Engineer: What stands out at this site is a tyrosine on a helix of the target, a bacterial YfiR family protein. Here are the target and the 70-residue minibinder we start from.

Target sequence: MAEYEVKAVYLLNLGKFTQWPQTAFTEPEQELVLGLFGEDVFGEALELITAKKIQGRRLIIKKLGKGGDPRGCHILFISASEKRRLKQILSLLADQPVLTVSDMSGFAEEGGMIGLKEMDNKINIIINVMAAKEAGLILRSQLLNISTIINKDNPLTR

Starting binder: SIKERLLKSLIKYAIKKGKEFIEDIEKFIEKIENKDGDSEEAIKKLIQYIKQYVLMMIMVLEFILEELQQ

Computed backbone of the complex, before any changes:
């Protein structure tokens, strides 16, 4: 069906809801880079969003595979195929203002920023706000208001 | 074209989700009317579901509109 076509539209809009620090760009019209790390689950679906604009910047796609360098991306989709390496990948990005997104189970709970989890016939947006804040990213309140928010320290403890 | 095929796929997805949304709302209403569990909690969950559905539809419909205005 249209699972990854819709998730591509989600990625575009997540970019529109995100504000990067000025240090993420070295030139006024620098392109905004969406990296795909791991198995390419999108295939042709990303053709929908290639060359669209986010905040005046043209979006370009970088397919990194399992061995590419995710630094230099502004949005990084991390495939579920990389579940075992998630901590290592996030460690490489610790000093980078990169919006991390995945549809893998437990992504936000494990230190990723935005999880896209299908539950009950809809895509749930799960956000680790502290992870985004530590990377210097500002997420618009419209996005936060409709998302499930995770506390980095103990999101599941009451 | 590839773009036309993908747009049709998004439209079919939106229609399918709209039908599922209606069915899901009926289930929430039945639980509230039958007083199954905490009514306040059920209403909060319903509101959150509506918000998530509306956001998804807006994102998909705005995308489709932009493509048709090319």
């Amino acid at each position: 069906m249209a699972e990854y076509e819709v998730k591509a539209v989600y990625l575009l809009n997540l970019g529109k809801f995100t504000q990067w620090p000025q240090t993420a760009f070295t030139e006024p019209e620098q392109e905004l880079v969406l990296g795909l790390f791991g198995e390419d689950v999108f295939g042709e679906a990303l053709e929908l969003i290639t060359a669209k604009k986010i905040q005046g910047r043209r979006l370009i796609i970088k397919k990194l595979g399992k061995g590419g360098d995710p630094r230099g991306c502004h949005i990084l989709f991390i495939s579920a195929s990389e579940k075992r390496r998630l901590k290592q990948i996030l460690s490489l990005l610790a000093d980078q203002p990169v919006l991390t997104v995945s549809d893998m189970s437990g992504f936000a709970e494990e230190g990723g920023m935005i999880g896209l989890k299908e539950m009950d016939n809809k895509i749930n947006i799960i956000i680790n706000v502290m992870a985004a804040k530590e990377a210097g990213l500002i997420l618009r309140s419209q996005l936060l208001n409709i998302s499930t928010i995770i506390n980095k320290d103990n999101p599941l403890t009451r | 074209s590839i773009k036309e095929r993908l747009l049709k796929s998004l439209i079919k997805y939106a229609i399918k989700k709209g039908k599922e949304f209606i069915e899901d709302i009926e289930k929430f209403i039945e639980k509230i009317e039958n007083k199954d569990g905490d009514s306040e909690e059920a209403i909060k969950k319903l509101i959150q579901y509506i918000k998530q559905y509306v956001l998804m539809m807006i994102m998909v419909l705005e995308f489709i509109l932009e493509e048709l205005q090319q």

That tyrosine is the target's Y10. What meets it?

Analyst: Two methionines from the binder's second helix, M56 and M59. Nearby, binder L55 packs on the target's F17 and I146, and binder F63 reaches V9, L12, L48 and K52. The first helix lays L6, L10 and Y13 along the target's A2, E5, V6, V9 and L48. Charge pairs sit toward the edge: binder R5 with target E44, binder E67 with target K52. All of this comes from computed structures, and whether a swap helps or hurts binding is likewise a computer's prediction that no experiment has checked.

Engineer: First variant: K44→Q + L55→W, both on helix 2. K44 has no steady target contact; L55 packs on the target's F17 and I146. Binding up, down, or flat?

Analyst: Up, by prediction, so this becomes the template. W55 still covers F17 and I146 and now also packs on the target's Y10, N13 and I125. A broad aromatic side chain probably fills this greasy patch better than leucine. Q44 still touches nothing steadily, so the contacts point to W55, though the swaps came together.

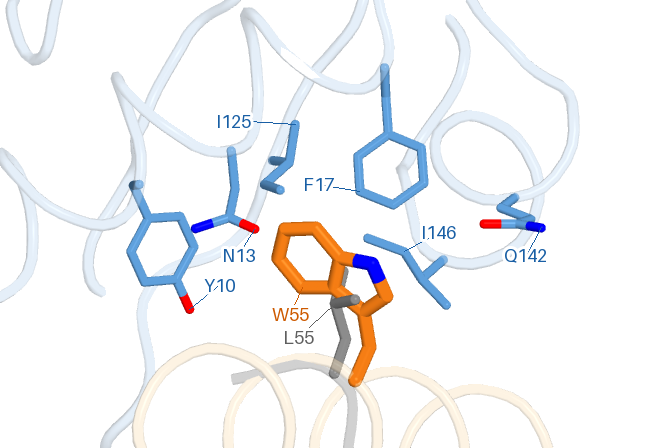
Close-up of L55→W, old side chain gray and new one orange, with target residues Y10, N13, F17, I125, Q142 and I146 in blue. Here and below, any dashes link polar atoms that lie close in one sampled model; the text follows the consensus of the predictions, so the two can differ.

Engineer: Next, Y13→L on helix 1. Y13 packs on the target's A2 and V6. How does it compare with the template?

Analyst: It probably underperforms it, so the template stays. L13 packs on the target's E3, E5 and V6 but leaves A2. Binder K17 and D24 pick up salt bridges with target E3 and K122, yet binder L10 loses V9 and L48. Leucine lacks tyrosine's ring and hydroxyl, and the new charge pairs apparently don't make up for the lost packing.

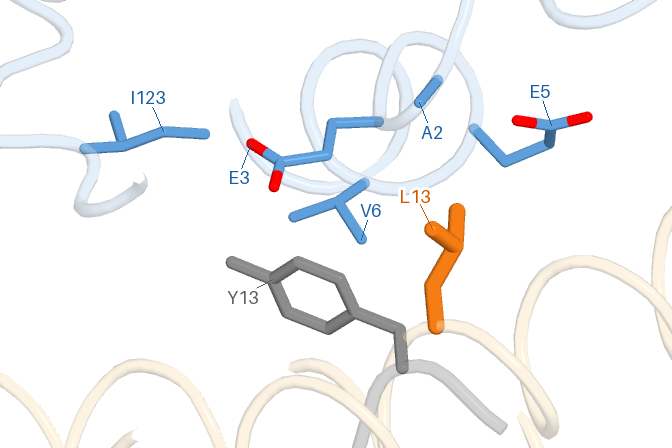
Close-up of Y13→L with target residues A2, E3, E5, V6 and I123.

Engineer: Q48→L + Q70→R. Q48, on helix 2, hydrogen-bonds through its side chain to the backbone of the target's N145; Q70, in the loop at the chain's end, only grazes the target's K52. Is the binder improved?

Analyst: It appears not; the prediction shows no real change, and the template stays. Binder L48 packs on the target's I146 instead of making the hydrogen bond, while R70 brings a like charge close to K52. Perhaps greasy contact at 48 simply replaces the polar one, but the pair can't be separated.

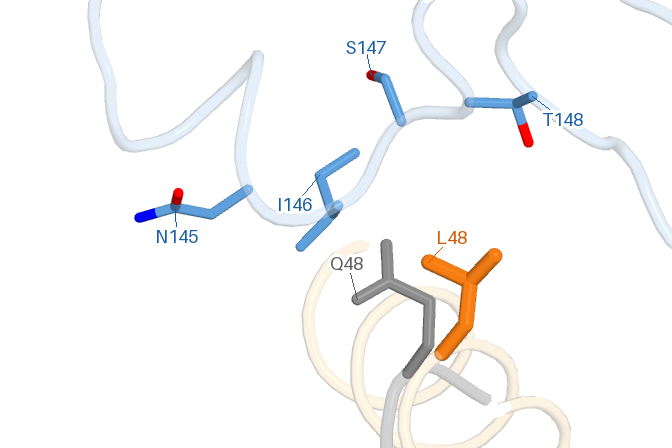
Close-up of Q48→L with target residues N145, I146, S147 and T148.

Engineer: L7→E + Y13→Q, both on helix 1. L7 lightly brushes the target's L48, and Y13 packs on A2 and V6. Beneficial, detrimental, or neutral?

Analyst: Detrimental, and the predicted loss is large. The template stays. The model can't settle on how this variant docks, so there are no new contacts to trust. Both swaps put polar or charged groups where greasy ones sat, which probably costs packing. Y13→L alone was also predicted worse, but the share of each swap here is unknown.

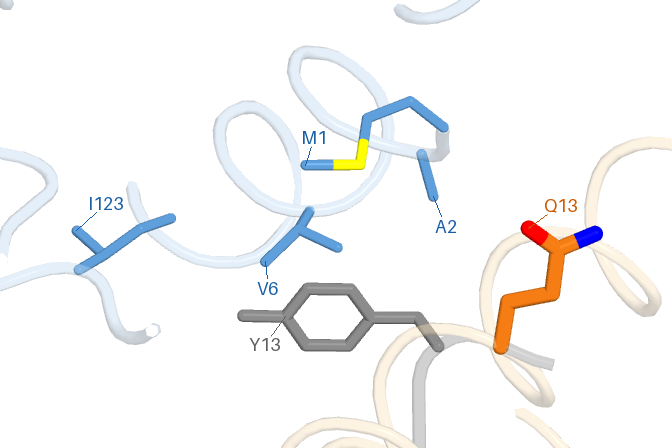
Close-up of Y13→Q, laid onto the earlier design's pose, with target residues M1, A2, V6 and I123.

Engineer: L10→P + Q52→S. L10, on helix 1, packs on the target's E5, V6, V9 and L48. Q52, on helix 2, packs on I146 and hydrogen-bonds to its backbone. Up, down, or flat?

Analyst: Down, and far down, by prediction; the template stays. Again no reliable docked arrangement emerges. Proline is a poor fit inside a helix, so L10→P may disrupt the first helix as well as remove leucine's packing. Serine at 52 is also shorter, and nothing here isolates its effect.

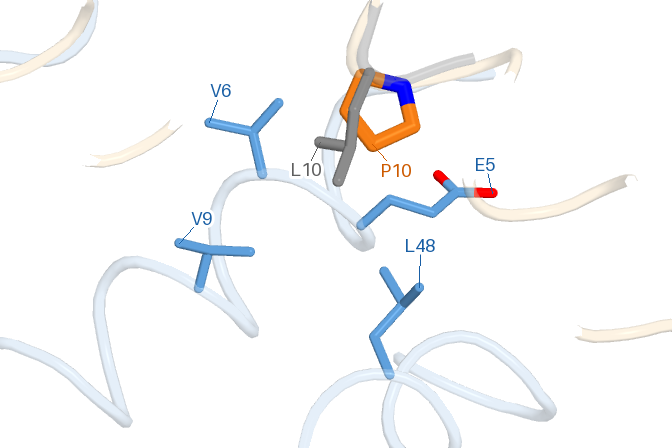
Close-up of L10→P with target residues E5, V6, V9 and L48.

Engineer: F63→L on helix 2. F63 packs on the target's V9, L12, L48 and K52. How does this one compare?

Analyst: It probably outperforms the template and replaces it. That is surprising from L63 alone, which keeps only the target's L48. Its neighbors shift, though: binder L7 now packs on L48, Q48 on I146 and W55 on L143, while E20 leaves N121 and M59 leaves V9. A smaller side chain may let those neighbors settle closer, but the contacts explain this only partly.

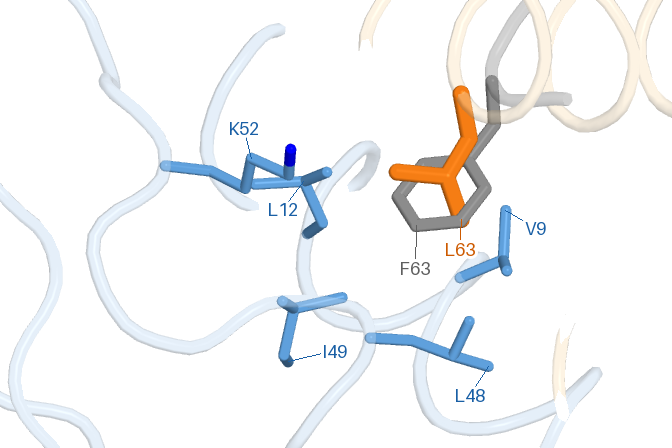
Close-up of F63→L with target residues V9, L12, L48, I49 and K52.

Engineer: Q52→K, on helix 2. Q52 packs on the target's I146 and hydrogen-bonds to its backbone. Is the binder improved?

Analyst: It appears not; predicted binding stays level, and so does the template. K52 on the binder keeps the packing on I146 but drops the hydrogen bond. Binder L7 and Q48 lose their packing on L48 and I146, while binder D24 gains a salt bridge with the target's K122. Those changes may roughly cancel.

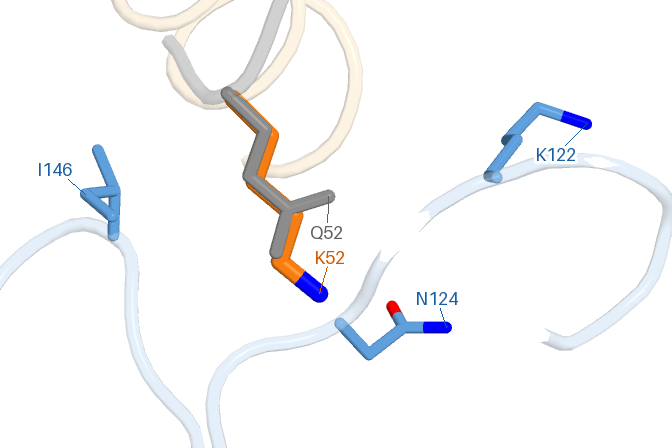
Close-up of Q52→K with target residues K122, N124 and I146.

Engineer: S9→T + L63→F. S9, on helix 1, lightly touches the target's M1, A2 and E5; L63 packs on L48. Which label?

Analyst: Detrimental, by prediction, and the template stays. T9 packs on A2 and E5, and F63 regains V9, L12 and K52 alongside L48. But binder L7 loses L48, and Q48 loses both its hydrogen bond to N145 and its packing on I146. This fits the earlier gain from F63→L: the bulkier ring may crowd its neighbors. Threonine's part remains unknown.

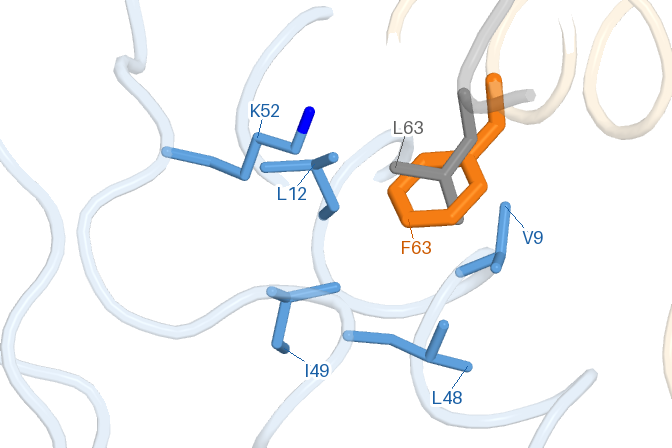
Close-up of L63→F with target residues V9, L12, L48, I49 and K52.

Engineer: R5→W + E66→L. R5, on helix 1, forms a salt bridge with the target's E44; E66, on helix 2, packs on K52 and forms one with it. Up, down, or flat?

Analyst: Down, with a large predicted loss, so the template stays. No dependable pose comes out. The variant gives up a positive charge facing a glutamate and a negative charge facing a lysine, which is a likely reason, but not one we can assign to either swap.

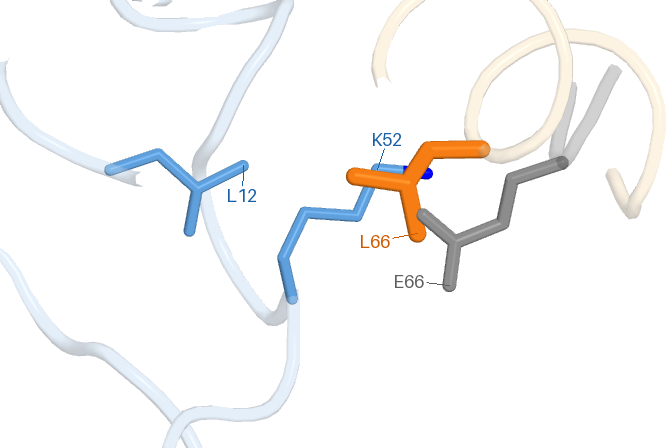
Close-up of E66→L, laid onto the earlier design's pose, with target residues L12 and K52.

Engineer: K3→W + E67→K. K3, on helix 1, only skims the target's E47; E67, on helix 2, forms a salt bridge with K52. Against the template?

Analyst: It probably underperforms, and the template stays. W3 packs on the target's E47 and L48, but K67 makes no steady contact, and binder L6 and L7 lose A45 and L48. Lysine at 67 replaces an attraction to K52 with a like charge, which may outweigh the tryptophan's packing.

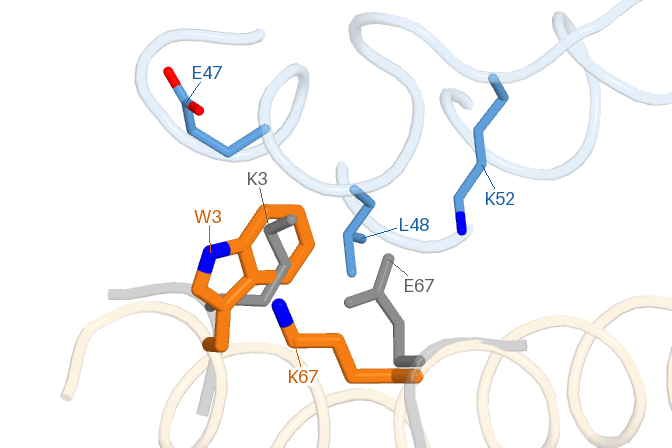
Close-up of K3→W + E67→K with target residues E47, L48 and K52.

Engineer: I58→N + E66→D, both on helix 2. I58 has no steady target contact; E66 packs on the target's K52 and forms a salt bridge with it. Is this an improvement?

Analyst: It appears not; binding worsens in the prediction, and the template stays. D66 keeps the salt bridge but not the packing. N58 still touches nothing, while binder L10 leaves E5 and V6 and L7 leaves L48. Polar asparagine may disturb the binder's own greasy packing, but that is a guess while the swaps are paired.

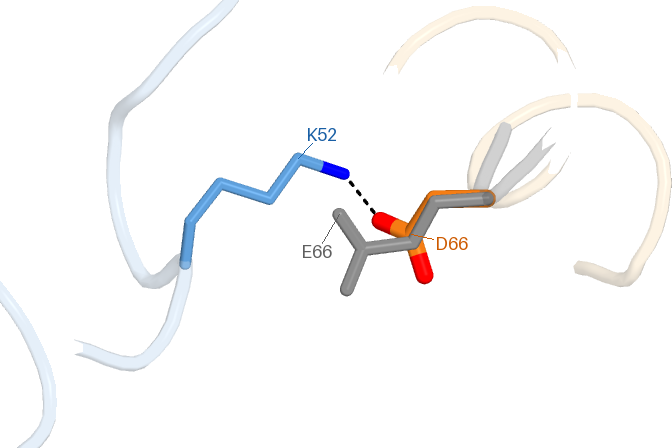
Close-up of E66→D with target residue K52.

Engineer: S9→K + Q48→F. S9 lightly touches the target's M1, A2 and E5; Q48 packs on I146 and hydrogen-bonds to the backbone of N145. Pick a label.

Analyst: Beneficial, by prediction, and this variant becomes the template. K9 packs on the target's E5 and forms a salt bridge with it, while F48 packs on I146 and S147. Opposite charge at one site and aromatic bulk at the other probably both suit their surroundings, but the credit can't be divided. Binder L7 loses L48 here, so that contact doesn't seem essential.

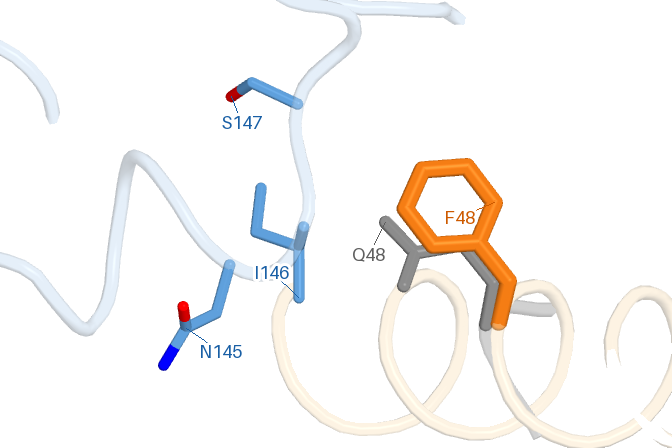
Close-up of Q48→F with target residues N145, I146 and S147.

Engineer: E66→D by itself. E66 packs on the target's K52 and forms a salt bridge with it. Up, down, or flat?

Analyst: Flat, as predicted, so the template stays. D66 keeps the salt bridge, and binder L6 adds packing on the target's E44. Keeping the negative charge is probably what matters. It also shifts suspicion for the earlier paired loss toward I58→N, though that pair was tried on a different template.

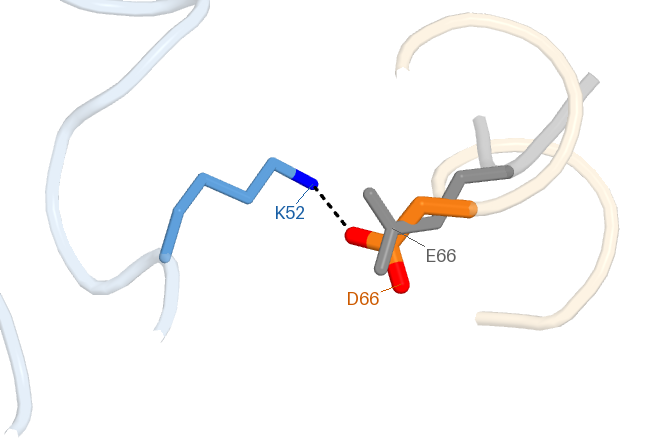
Close-up of E66→D with target residue K52.

Engineer: E20→I + Q52→K. E20, on helix 1, lightly touches the target's N121; Q52 packs on I146 and hydrogen-bonds to its backbone. How does it compare?

Analyst: It probably underperforms by a wide margin, and the template stays. The predicted docking is too uncertain to read contacts from. Q52→K alone was level on an earlier template, so E20→I is the likelier culprit. Losing a charged side chain for a greasy one may matter, but E20's slight contact doesn't explain so large a drop.

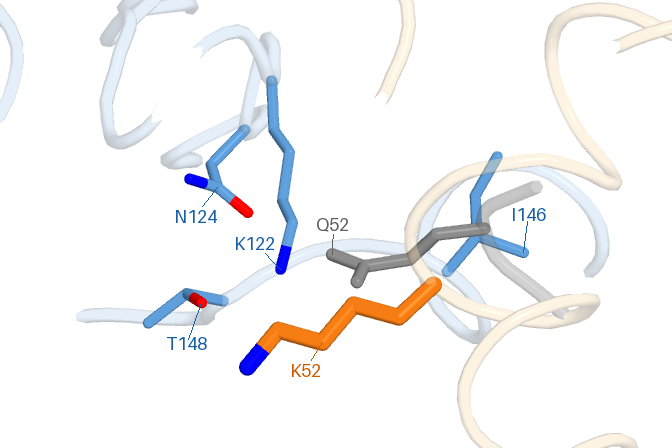
Close-up of Q52→K with target residues K122, N124, I146 and T148.

Engineer: K9→F + M56→K. K9 packs on the target's E5 and forms a salt bridge with it; M56, on helix 2, packs on Y10. Is the binder improved?

Analyst: It appears not; binding is predicted to worsen greatly, and the template stays. F9 packs on E5 and V6 without the charge pair, and K56 hardly meets Y10. Binder I2 also leaves E44 and E47. New salt bridges from binder R5, D24 and E66 to target E5, K122 and K16 don't rescue it. A lysine in methionine's greasy spot is a plausible cost, but so is losing K9.

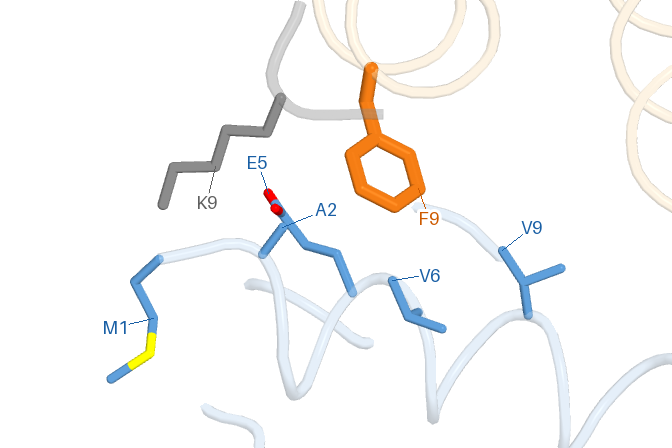
Close-up of K9→F with target residues M1, A2, E5, V6 and V9.

Engineer: E20→I + V60→L. E20 lightly touches the target's N121, and V60, on helix 2, lightly touches V9. Beneficial, detrimental, or neutral?

Analyst: Detrimental, with another large predicted loss; the template stays. No trustworthy pose appears. E20→I is again in a failing pair, which adds to the suspicion, but V60→L is untested alone and its extra bulk could contribute.

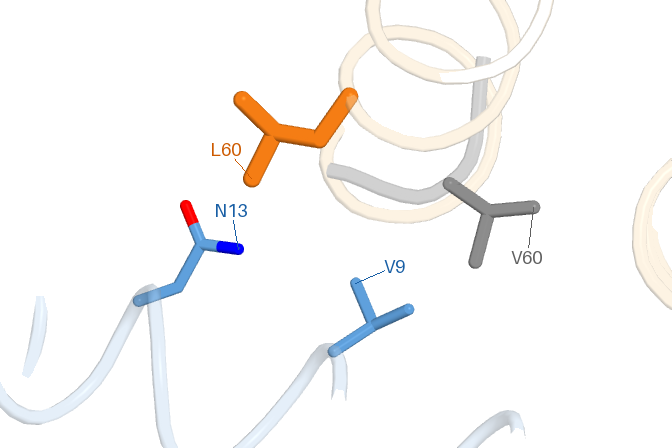
Close-up of V60→L, laid onto the earlier design's pose, with target residue V9 and N13.

Engineer: L61→M on helix 2, where L61 has no steady target contact. Up, down, or flat?

Analyst: Flat, by prediction, and the template stays. M61 doesn't touch the target either. Trading one greasy side chain for another away from the interface probably changes little.

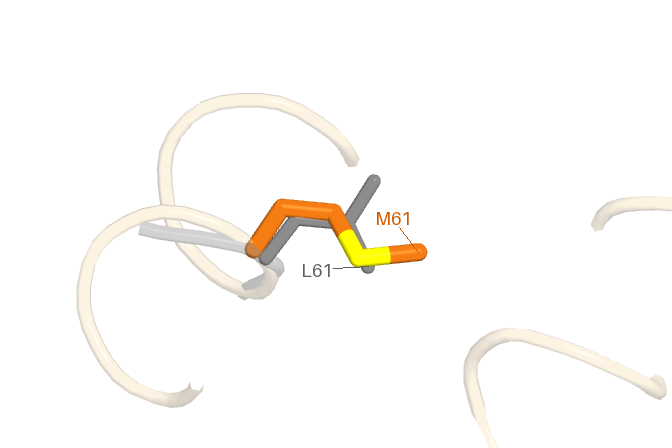
Close-up of L61→M, with no target residue close enough to be drawn.

Engineer: So which design stands as the best?

Analyst: The one carrying S9→K, K44→Q, Q48→F, L55→W and F63→L, predicted to bind far better than the start.

Best design: SIKERLLKKLIKYAIKKGKEFIEDIEKFIEKIENKDGDSEEAIQKLIFYIKQYVWMMIMVLELILEELQQ

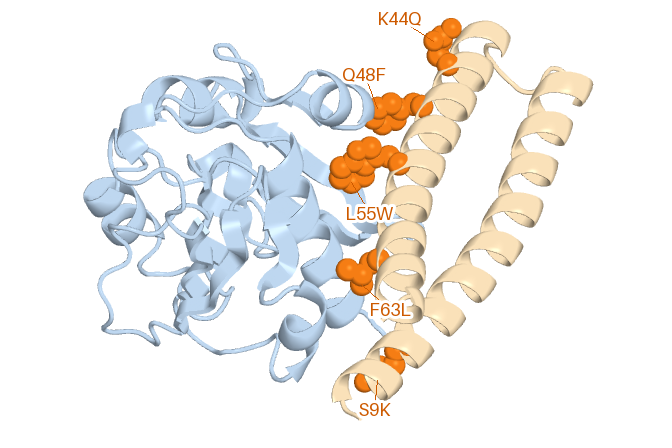
The whole final complex, target pale blue and binder pale orange, with side chains that differ from the start as orange spheres.

Engineer: What does this target want from a binder?

Analyst: The predictions favor a greasy center with matched charges around it. On helix 2, position 55 favors tryptophan against the target's Y10, N13, F17, I125, L143 and I146, with M56 and M59 beside it on Y10. Position 63 favors leucine over phenylalanine. Position 48 accepts greasy side chains, and phenylalanine came with a gain, though alongside K9.

On helix 1, keep L10 and Y13 as packing residues: leucine at 13 is predicted worse, and glutamine came with a larger loss in a pair. Lysine at 9 suits the target's E5, again with its credit shared.

For charge, keep R5 facing the target's E44 and acids at 66 and 67 facing K52. Aspartate serves as well as glutamate at 66; the losses with E66→L and E67→K came in pairs, so they are weaker evidence. Position 52 tolerates lysine.

Avoid proline within the helices, lysine at 56, and isoleucine at 20, though each of those warnings also comes from paired swaps. And don't assume a residue without target contact is free to change: L61→M looks harmless, but I58→N is suspect.